# Walking a nanobody through changes against a barstar family protein

The target is a barstar family protein from Bacteroidaceae, and the sequence shown may be only one of its domains.

Target sequence: MKIIILNGKEQKTPTEVYNYIYEQLNDGYLLGKNAYALWDFLTTGVERPFKIKWINTEFFAQNNPQDFELLKELFNKLVNFDIEMKLDKKFEFSSNNISD

Starting nanobody, numbered straight along the chain: QVQLQESGGGLVQPGGSLRLSCAASGLSVSYLSVGWFRQAPGKEREFVAMISNLGGSTDYADSVKGRFTISRDNGKNTVYLQMDSLKPEDTAVYYCAARVHPRGPFNSPETYNSWGQGTQVTVSS

In silico complex, binder last:
Amino acid sequence: MKIIILNGKEQKTPTEVYNYIYEQLNDGYLLGKNAYALWDFLTTGVERPFKIKWINTEFFAQNNPQDFELLKELFNKLVNFDIEMKLDKKFEFSSNNISD
Amino acid sequence: QVQLQESGGGLVQPGGSLRLSCAASGLSVSYLSVGWFRQAPGKEREFVAMISNLGGSTDYADSVKGRFTISRDNGKNTVYLQMDSLKPEDTAVYYCAARVHPRGPFNSPETYNSWGQGTQVTVSS
Repeated sequence: MKIIILNGKEQKTPTEVYNYIYEQLNDGYLLGKNAYALWDFLTTGVERPFKIKWINTEFFAQNNPQDFELLKELFNKLVNFDIEMKLDKKFEFSSNNISD
Repeated sequence: QVQLQESGGGLVQPGGSLRLSCAASGLSVSYLSVGWFRQAPGKEREFVAMISNLGGSTDYADSVKGRFTISRDNGKNTVYLQMDSLKPEDTAVYYCAARVHPRGPFNSPETYNSWGQGTQVTVSS
């Protein structure tokens, strides 16, 4: 199973998150650097199973709160999408909790 | 395999209101970007409104801003178009359309791969 580790200390901007995911899953070819393009890519262009694990999220979320919530929505919705489509092999997502 | 069915069209006087419904089946509406389009006789299908499958964002054609409101009810698997302050120029067949994958401009009909059959809205003086 392919596991992509997003690290808030390494990908500090939304663009860096998109680029890193594309680099890991699409041989580095550039796709749209937005959540909508990422959703399209992850639903149609990526073979299951694969996992995204997001660590040190506070370093990303602190400077990008709206993009953080949008990307979390995307990843959680993708987990549920694979379940509803009754796929044998599915996308998985985990992240650390953000403390005050 | 998403199926869409519009309802709620009819005849209304200028200044009146209607609420259109787009009932989805085959997939939860929470995964769909849904657009409303309309077509008057002899004209091309034009964009009216959309609601995104991510973040709940909406957009409207300039001609309907402030008068029309799009919304989603996941529990009923339905998208609504509330149309207020209706004008004769709003007369058209209204279509809902859906896509899972938000490829291309949301206001272009060709970017949607599931369509309803249409519901007639007539605004007459």

The effects of all the changes below were determined computationally, by scoring modelled interfaces, and not by experiment; the structures and contacts are computed too.

## His101 to Thr

The first mutant replaced His101, in the nanobody's CDR3, with threonine. It ranked about level with the template, so the starting design stayed in place. His101 had hydrogen-bonded to the target's Thr43 and packed against Thr43 and Thr44. The new Thr101 lost that hydrogen bond but rested on Asp40 and Thr44. Threonine is smaller yet still polar, which may be why one set of modest contacts could stand in for the other.

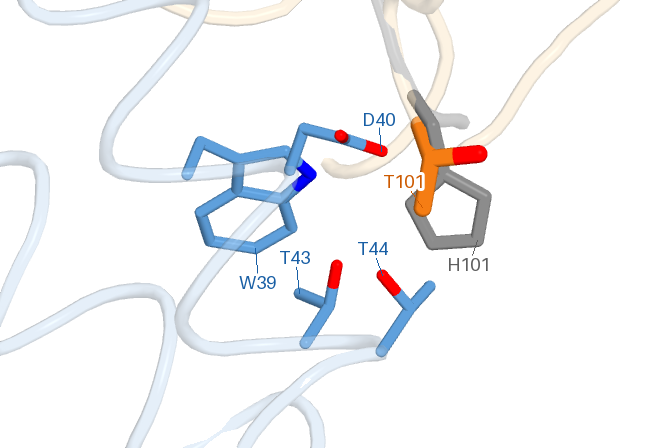
Close-up of His101 to Thr, with the old side chain in gray, the new one in orange, and the target's Trp39, Asp40, Thr43 and Thr44 in blue. Each close-up shows one of several predicted models, with close polar atoms joined by dashes; only those that persist from model to model count as bonds in the text.

## Tyr31 to Asp

In CDR1, Tyr31 became aspartate. This change is predicted to be damaging, and the template was kept. Tyr31 had laid its ring against the target's Lys77, Asn80, Phe81 and Glu84, and its side chain had hydrogen-bonded to the backbone of Asn80. The model could not place Asp31 with confidence, so its new contacts are unknown. Aspartate is short and negatively charged; it cannot replace an aromatic ring beside Phe81, and it probably sits poorly near the like-charged Glu84.

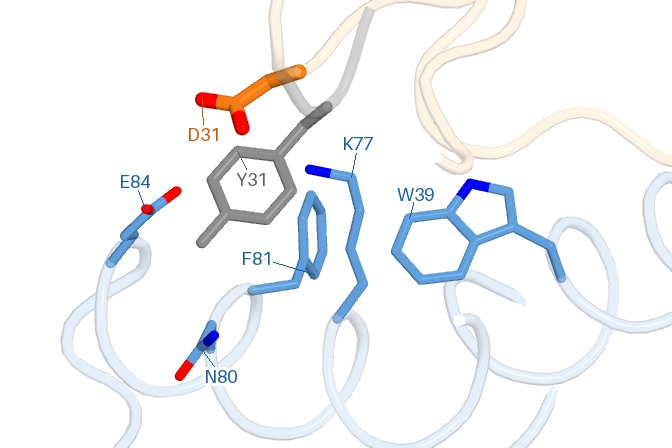
Close-up of Tyr31 to Asp, with the target's Lys77, Asn80, Phe81 and Glu84.

## Leu54 to Val and Arg103 to Tyr

This mutant carried two changes, Leu54 to Val in CDR2 and Arg103 to Tyr in CDR3. Its predicted binding was weaker than the template's, and neither change was kept. Leu54 had packed into a largely nonpolar patch of the target formed by Ala35, Tyr36, Trp39 and Leu74. Arg103 had formed a salt bridge with Asp40 and a hydrogen bond to Thr44. Neither new side chain was placed reliably. Valine is smaller than leucine, and tyrosine lacks arginine's positive charge, so either change could plausibly have hurt; the pair does not show which one did.

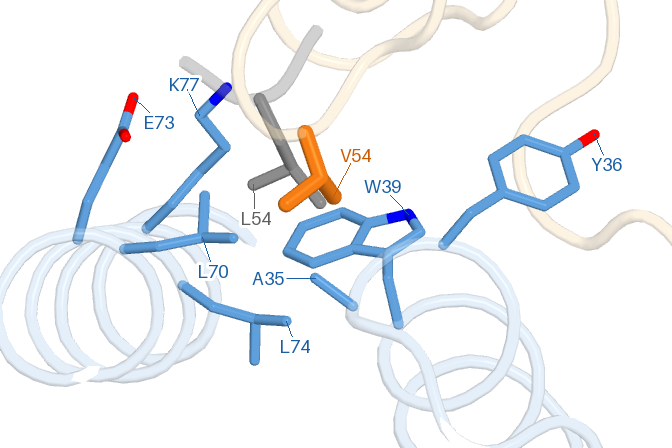
Close-up of Leu54 to Val, with the target's Ala35, Tyr36, Trp39 and Leu74.

## Ser30 to Pro and Tyr31 to Lys

Two neighbours in CDR1 changed together here: Ser30 to Pro and Tyr31 to Lys. The mutant ranked worse, leaving the template as it was. Ser30 had used its backbone, not its side chain, to hydrogen-bond to the target's Lys77, while Tyr31 had made the broad aromatic contact described earlier. The model gave no dependable position for either replacement. Lysine brings a positive charge close to the target's own Lys77 and removes the ring, a likely handicap, but proline's stiff backbone may have contributed as well. The two effects cannot be separated.

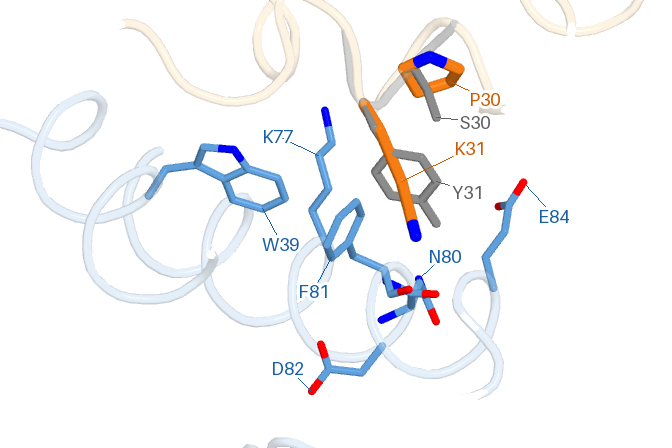
Close-up of Ser30 to Pro and Tyr31 to Lys, laid onto the earlier design's pose, with the target's Lys77, Asn80, Phe81 and Glu84.

## Gly55 to Asn

Gly55, in CDR2, was replaced with asparagine. The change is expected to reduce affinity, and glycine was retained. Gly55 had hydrogen-bonded through its backbone to the target's Glu73. Where Asn55 would sit is uncertain in the model. Glycine has no side chain, so a likely explanation is that even a mid-sized one is hard to fit at this point, where the backbone itself meets the target.

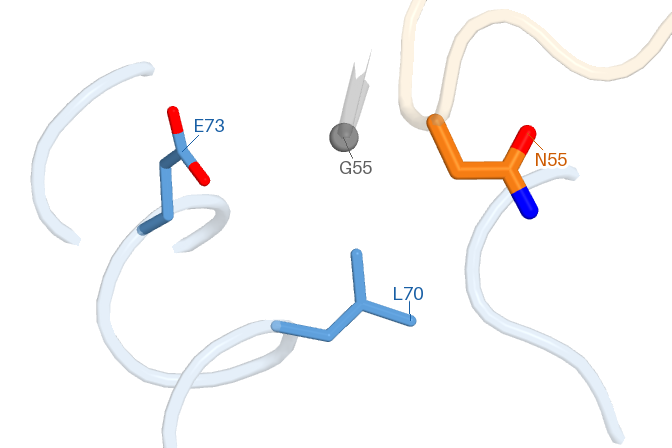
Close-up of Gly55 to Asn, with the target's Leu70 and Glu73.

## His101 to Tyr

Position 101 was changed again, this time from histidine to tyrosine. The mutant was neither clearly better nor clearly worse, and the template did not move. His101's hydrogen bond to the target's Thr43 disappeared, while packing against Thr43 and Thr44 remained. Tyrosine is a larger aromatic residue, and its ring probably preserved enough surface contact to offset the missing bond. Together with the threonine mutant, this suggests that the hydrogen bond was not essential in this template.

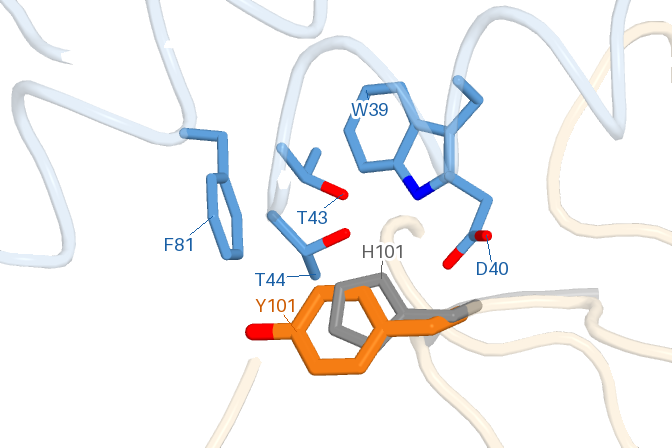
Close-up of His101 to Tyr, with the target's Trp39, Asp40, Thr43 and Thr44.

## Ser57 to Ala

Ser57, near the end of CDR2, became alanine. This was predicted to be tolerated, with no real change in rank, and the template still carried serine. Ser57 had formed a hydrogen bond to the target's Tyr36; Ala57, which has no polar group on its side chain, kept only a slight touch on that residue. The likely reading is that this hydrogen bond contributed little to the modelled interaction.

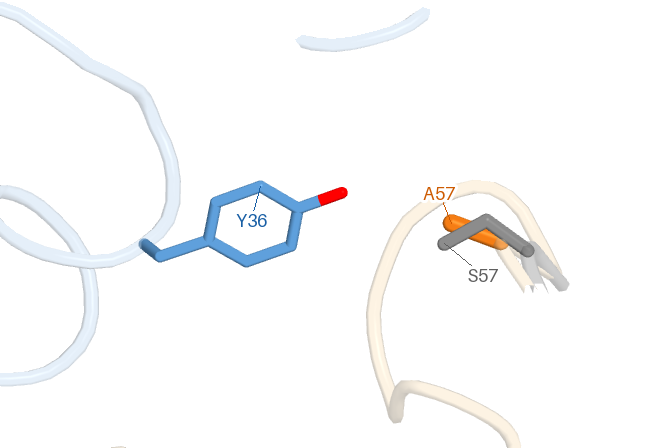
Close-up of Ser57 to Ala, with the target's Tyr36.

## Tyr31 to Arg

Tyr31 was next replaced with arginine, on its own. The modelled interaction got weaker, so tyrosine remained. The change gave up a ring that had packed on the target's Lys77, Asn80, Phe81 and Glu84, along with the hydrogen bond to the backbone of Asn80. No trustworthy placement emerged for Arg31. Glu84 might have welcomed arginine's charge, but Lys77 would tend to repel it, and Phe81 would lose an aromatic partner.

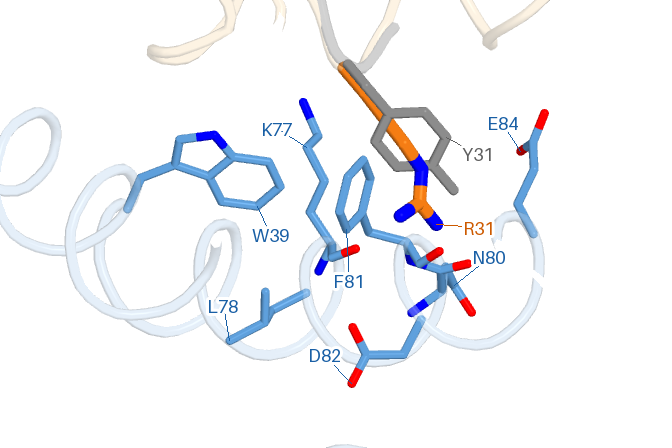
Close-up of Tyr31 to Arg, laid onto the earlier design's pose, with the target's Lys77, Asn80, Phe81 and Glu84.

## His101 to Ser

Serine was then put in place of His101. This mutant ranked worse than the template, which was left unchanged. The histidine's hydrogen bond to the target's Thr43 and its packing on Thr43 and Thr44 had no confidently modelled replacement. Serine is polar but very small, so it may simply offer too little surface here; threonine, only slightly larger, had held level.

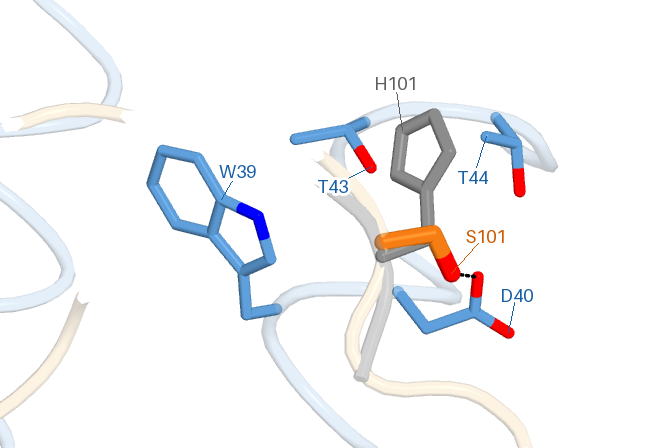
Close-up of His101 to Ser, with the target's Trp39, Asp40, Thr43 and Thr44.

## Tyr31 to Phe

This mutant changed Tyr31 to phenylalanine, which removes only the hydroxyl group. It ranked better and became the new template. Phe31 kept the packing on the target's Lys77, Asn80, Phe81 and Glu84 but gave up the side-chain hydrogen bond to the backbone of Asn80. Elsewhere, the backbone of Leu54 gained a hydrogen bond to Tyr36. The aromatic ring appears to be what matters at position 31, and a less polar ring probably suits the contact with Phe81.

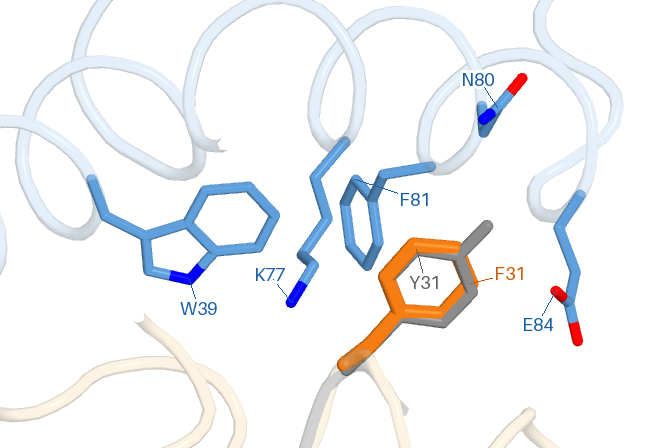
Close-up of Tyr31 to Phe, with the target's Lys77, Asn80, Phe81 and Glu84.

## Ser57 to Arg

With Phe31 in place, Ser57 was changed to arginine. Predicted binding was weaker, and serine stayed. Ser57 had hydrogen-bonded to the target's Tyr36, but Arg57 had no well-defined position, so its own contacts are unknown. Since alanine had been tolerated here, a missing bond is unlikely to be the whole story; arginine's bulk is a more plausible burden.

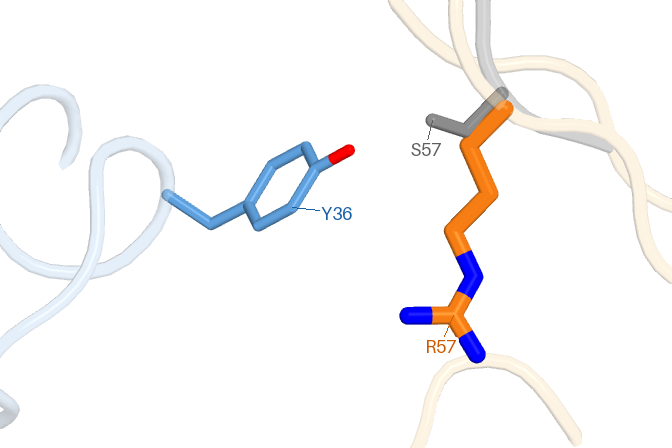
Close-up of Ser57 to Arg, laid onto the earlier design's pose, with the target's Tyr36.

## Ser52 to Gly

Ser52, in CDR2, became glycine. The change is predicted to be strongly advantageous: the mutant ranked far better and became the template. Yet the visible contact shrank. Ser52 had packed on the target's Tyr36, whereas Gly52 only grazed it. The contacts therefore do not account for the gain. One possibility is that removing a side chain eased crowding beside the large Tyr36, but the model does not establish this.

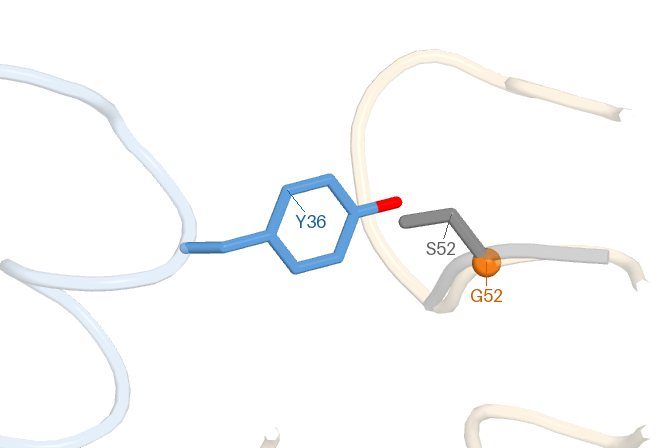
Close-up of Ser52 to Gly, with the target's Tyr36.

## Ser33 to Ala and Arg99 to Thr

This mutant combined Ser33 to Ala in CDR1 with Arg99 to Thr in CDR3. It is expected to enhance affinity, and both changes entered the template. Neither site was a strong direct contact: Ser33 had only brushed the target's Tyr36, Arg99 had no lasting contact, and neither replacement made one. Other CDR3 contacts shifted instead. Val100 gained packing on Trp39 and His101 gained packing on Asp40, while Pro102 lost its packing on Trp39 and Arg103 its hydrogen bond to Thr44. The benefit may come through this resettling of CDR3, but it cannot be assigned to either change alone.

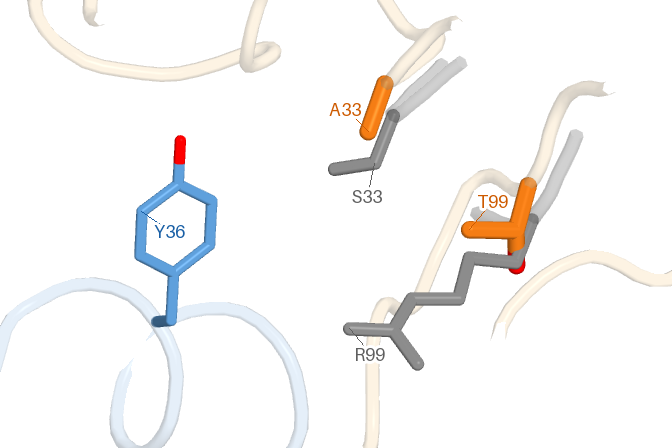
Close-up of Ser33 to Ala and Arg99 to Thr, with the target's Tyr36.

## Gly55 to Lys and Arg103 to Tyr

Here Gly55 became lysine and Arg103 became tyrosine. The mutant ranked far worse, and both changes were dropped. Lys55 kept the backbone hydrogen bond to the target's Glu73. Tyr103 still packed on Asp40 but could not form the salt bridge that Arg103 had made with it, and His101 lost its packing on Asp40 too. Loss of the positive charge facing Asp40 is a reasonable suspect, though the lysine at position 55 may share the blame.

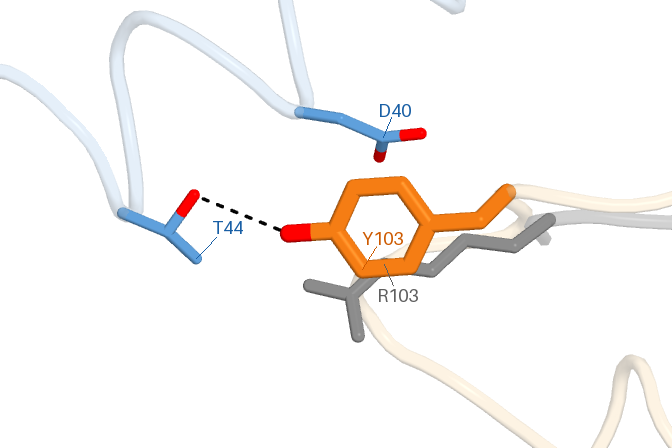
Close-up of Arg103 to Tyr, with the target's Asp40 and Thr44.

## His101 to Asn

His101 was changed to asparagine in the current template. The mutant ranked better and took over as the template. Asn101 kept the hydrogen bond to the target's Thr43 and the packing on Asp40, but no longer packed on Thr44. Asparagine is compact and polar, which suits these neighbours. Still, it showed no contact that histidine lacked, so the contacts alone do not explain the improvement.

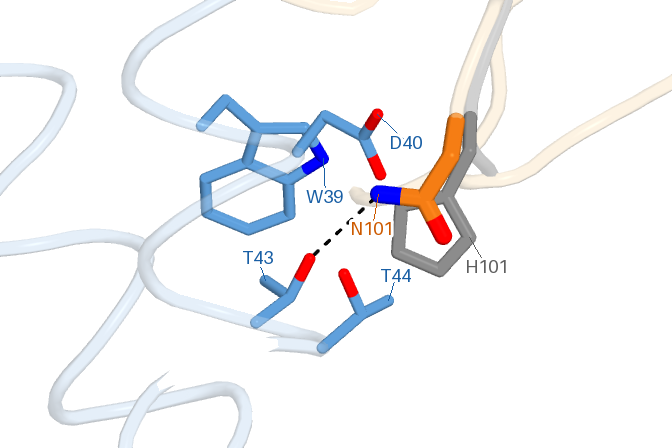
Close-up of His101 to Asn, with the target's Trp39, Asp40, Thr43 and Thr44.

## Ser57 to Lys

Lysine was tried at position 57. It made no appreciable difference to the ranking, so serine was kept. The hydrogen bond from Ser57 to the target's Tyr36 gave way to a faint touch from Lys57, much as it had with alanine. A positive charge is evidently not ruled out here in the model, which leaves arginine's greater bulk as a possible cause of its poorer result, although the two were tested in different templates.

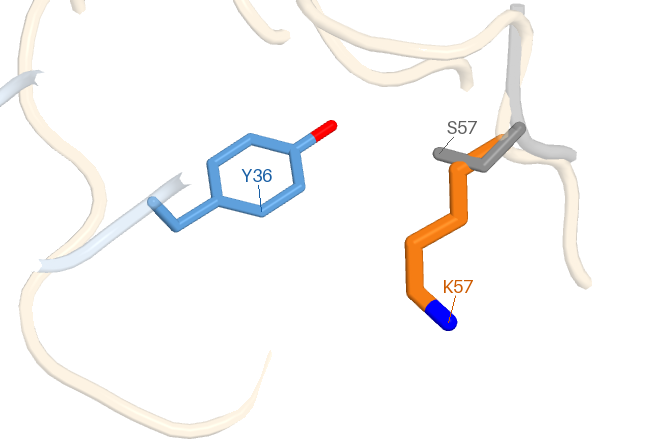
Close-up of Ser57 to Lys, with the target's Tyr36.

## Ser30 to Asn

Ser30 in CDR1 became asparagine. The mutant held level with the template, which was not replaced. Asn30 preserved the backbone hydrogen bond to the target's Lys77, and nearby Leu27 picked up packing on Phe81. Because the backbone makes the key contact, a modest change of polar side chain probably matters little.

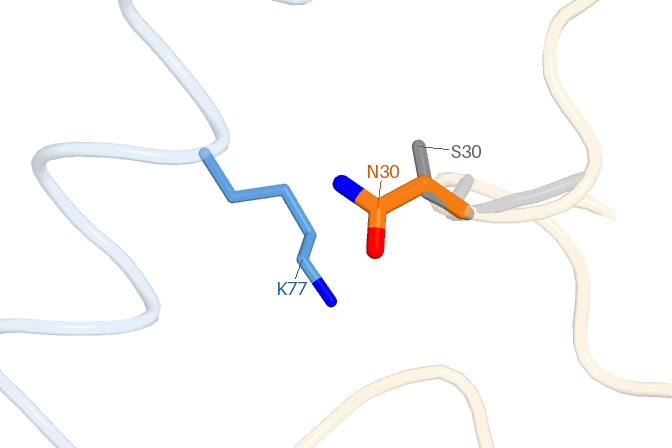
Close-up of Ser30 to Asn, with the target's Lys77.

## Leu27 to His

Leu27, at the start of CDR1, was replaced with histidine. The mutant ranked worse, and leucine stayed. Leu27 had packed on the target's Glu84; His27 formed a hydrogen bond to the same residue instead. That exchange did not pay in the model, perhaps because a polar ring gives up nonpolar surface close to Phe81.

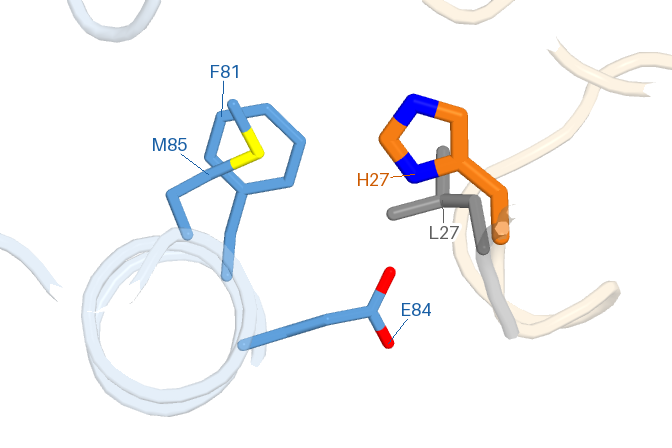
Close-up of Leu27 to His, with the target's Phe81, Glu84 and Met85.

## The final design

The best design overall was the template that carried Tyr31 to Phe, Ser33 to Ala, Ser52 to Gly, Arg99 to Thr and His101 to Asn. It ranked far better than the starting nanobody, and its interface was modelled with confidence.

Final nanobody: QVQLQESGGGLVQPGGSLRLSCAASGLSVSFLAVGWFRQAPGKEREFVAMIGNLGGSTDYADSVKGRFTISRDNGKNTVYLQMDSLKPEDTAVYYCAATVNPRGPFNSPETYNSWGQGTQVTVSS

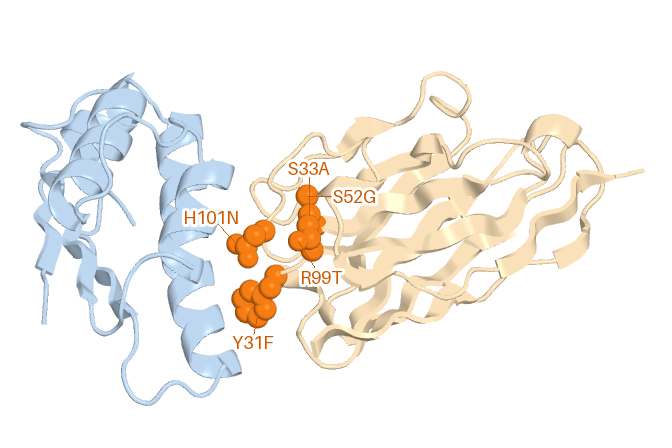
The whole final complex, with the target in pale blue, the nanobody in pale orange, and the side chains that differ from the start as orange spheres.

## What this target wants from a binder

The predictions favor an aromatic, mostly nonpolar residue at position 31, set against the target's Lys77, Asn80, Phe81 and Glu84. Phenylalanine did better than tyrosine, while aspartate and arginine each did worse; lysine also failed, but alongside a proline at position 30. Nearby, leucine is favored over histidine at position 27.

In CDR2, Leu54 fills the patch formed by Ala35, Tyr36, Trp39 and Leu74. Keeping a full-sized nonpolar side chain there is sensible, though valine was tried only together with a change at Arg103. Glycine is strongly favored over serine at position 52, for reasons the contacts leave open. It also looks best at 55, where asparagine alone was worse and lysine was part of a much worse pair.

In CDR3, Arg103 offers a positive charge to Asp40. Both mutants that replaced it with tyrosine lost ground, but each carried a second change, so the case for arginine is strong in chemistry and unproven in isolation. At position 101, asparagine, compact and polar and able to reach Thr43 and Asp40, improved on histidine. In the earlier template, threonine and tyrosine had matched histidine, and serine had fallen short.

Some positions are more forgiving. Position 30 works through its backbone, and asparagine was tolerated there. Position 57 accepted alanine and lysine but not arginine. The paired changes to Ala33 and Thr99 helped together, with no evidence about either one separately.

What to avoid, then, is a charge in place of the ring at 31, a side chain at 52 or 55 where glycine serves better, and, more tentatively, the loss of the positive charge opposite Asp40. A further caution is that counting contacts can mislead: the favored changes at positions 31, 52 and 101 each gave up some direct contact at the altered residue.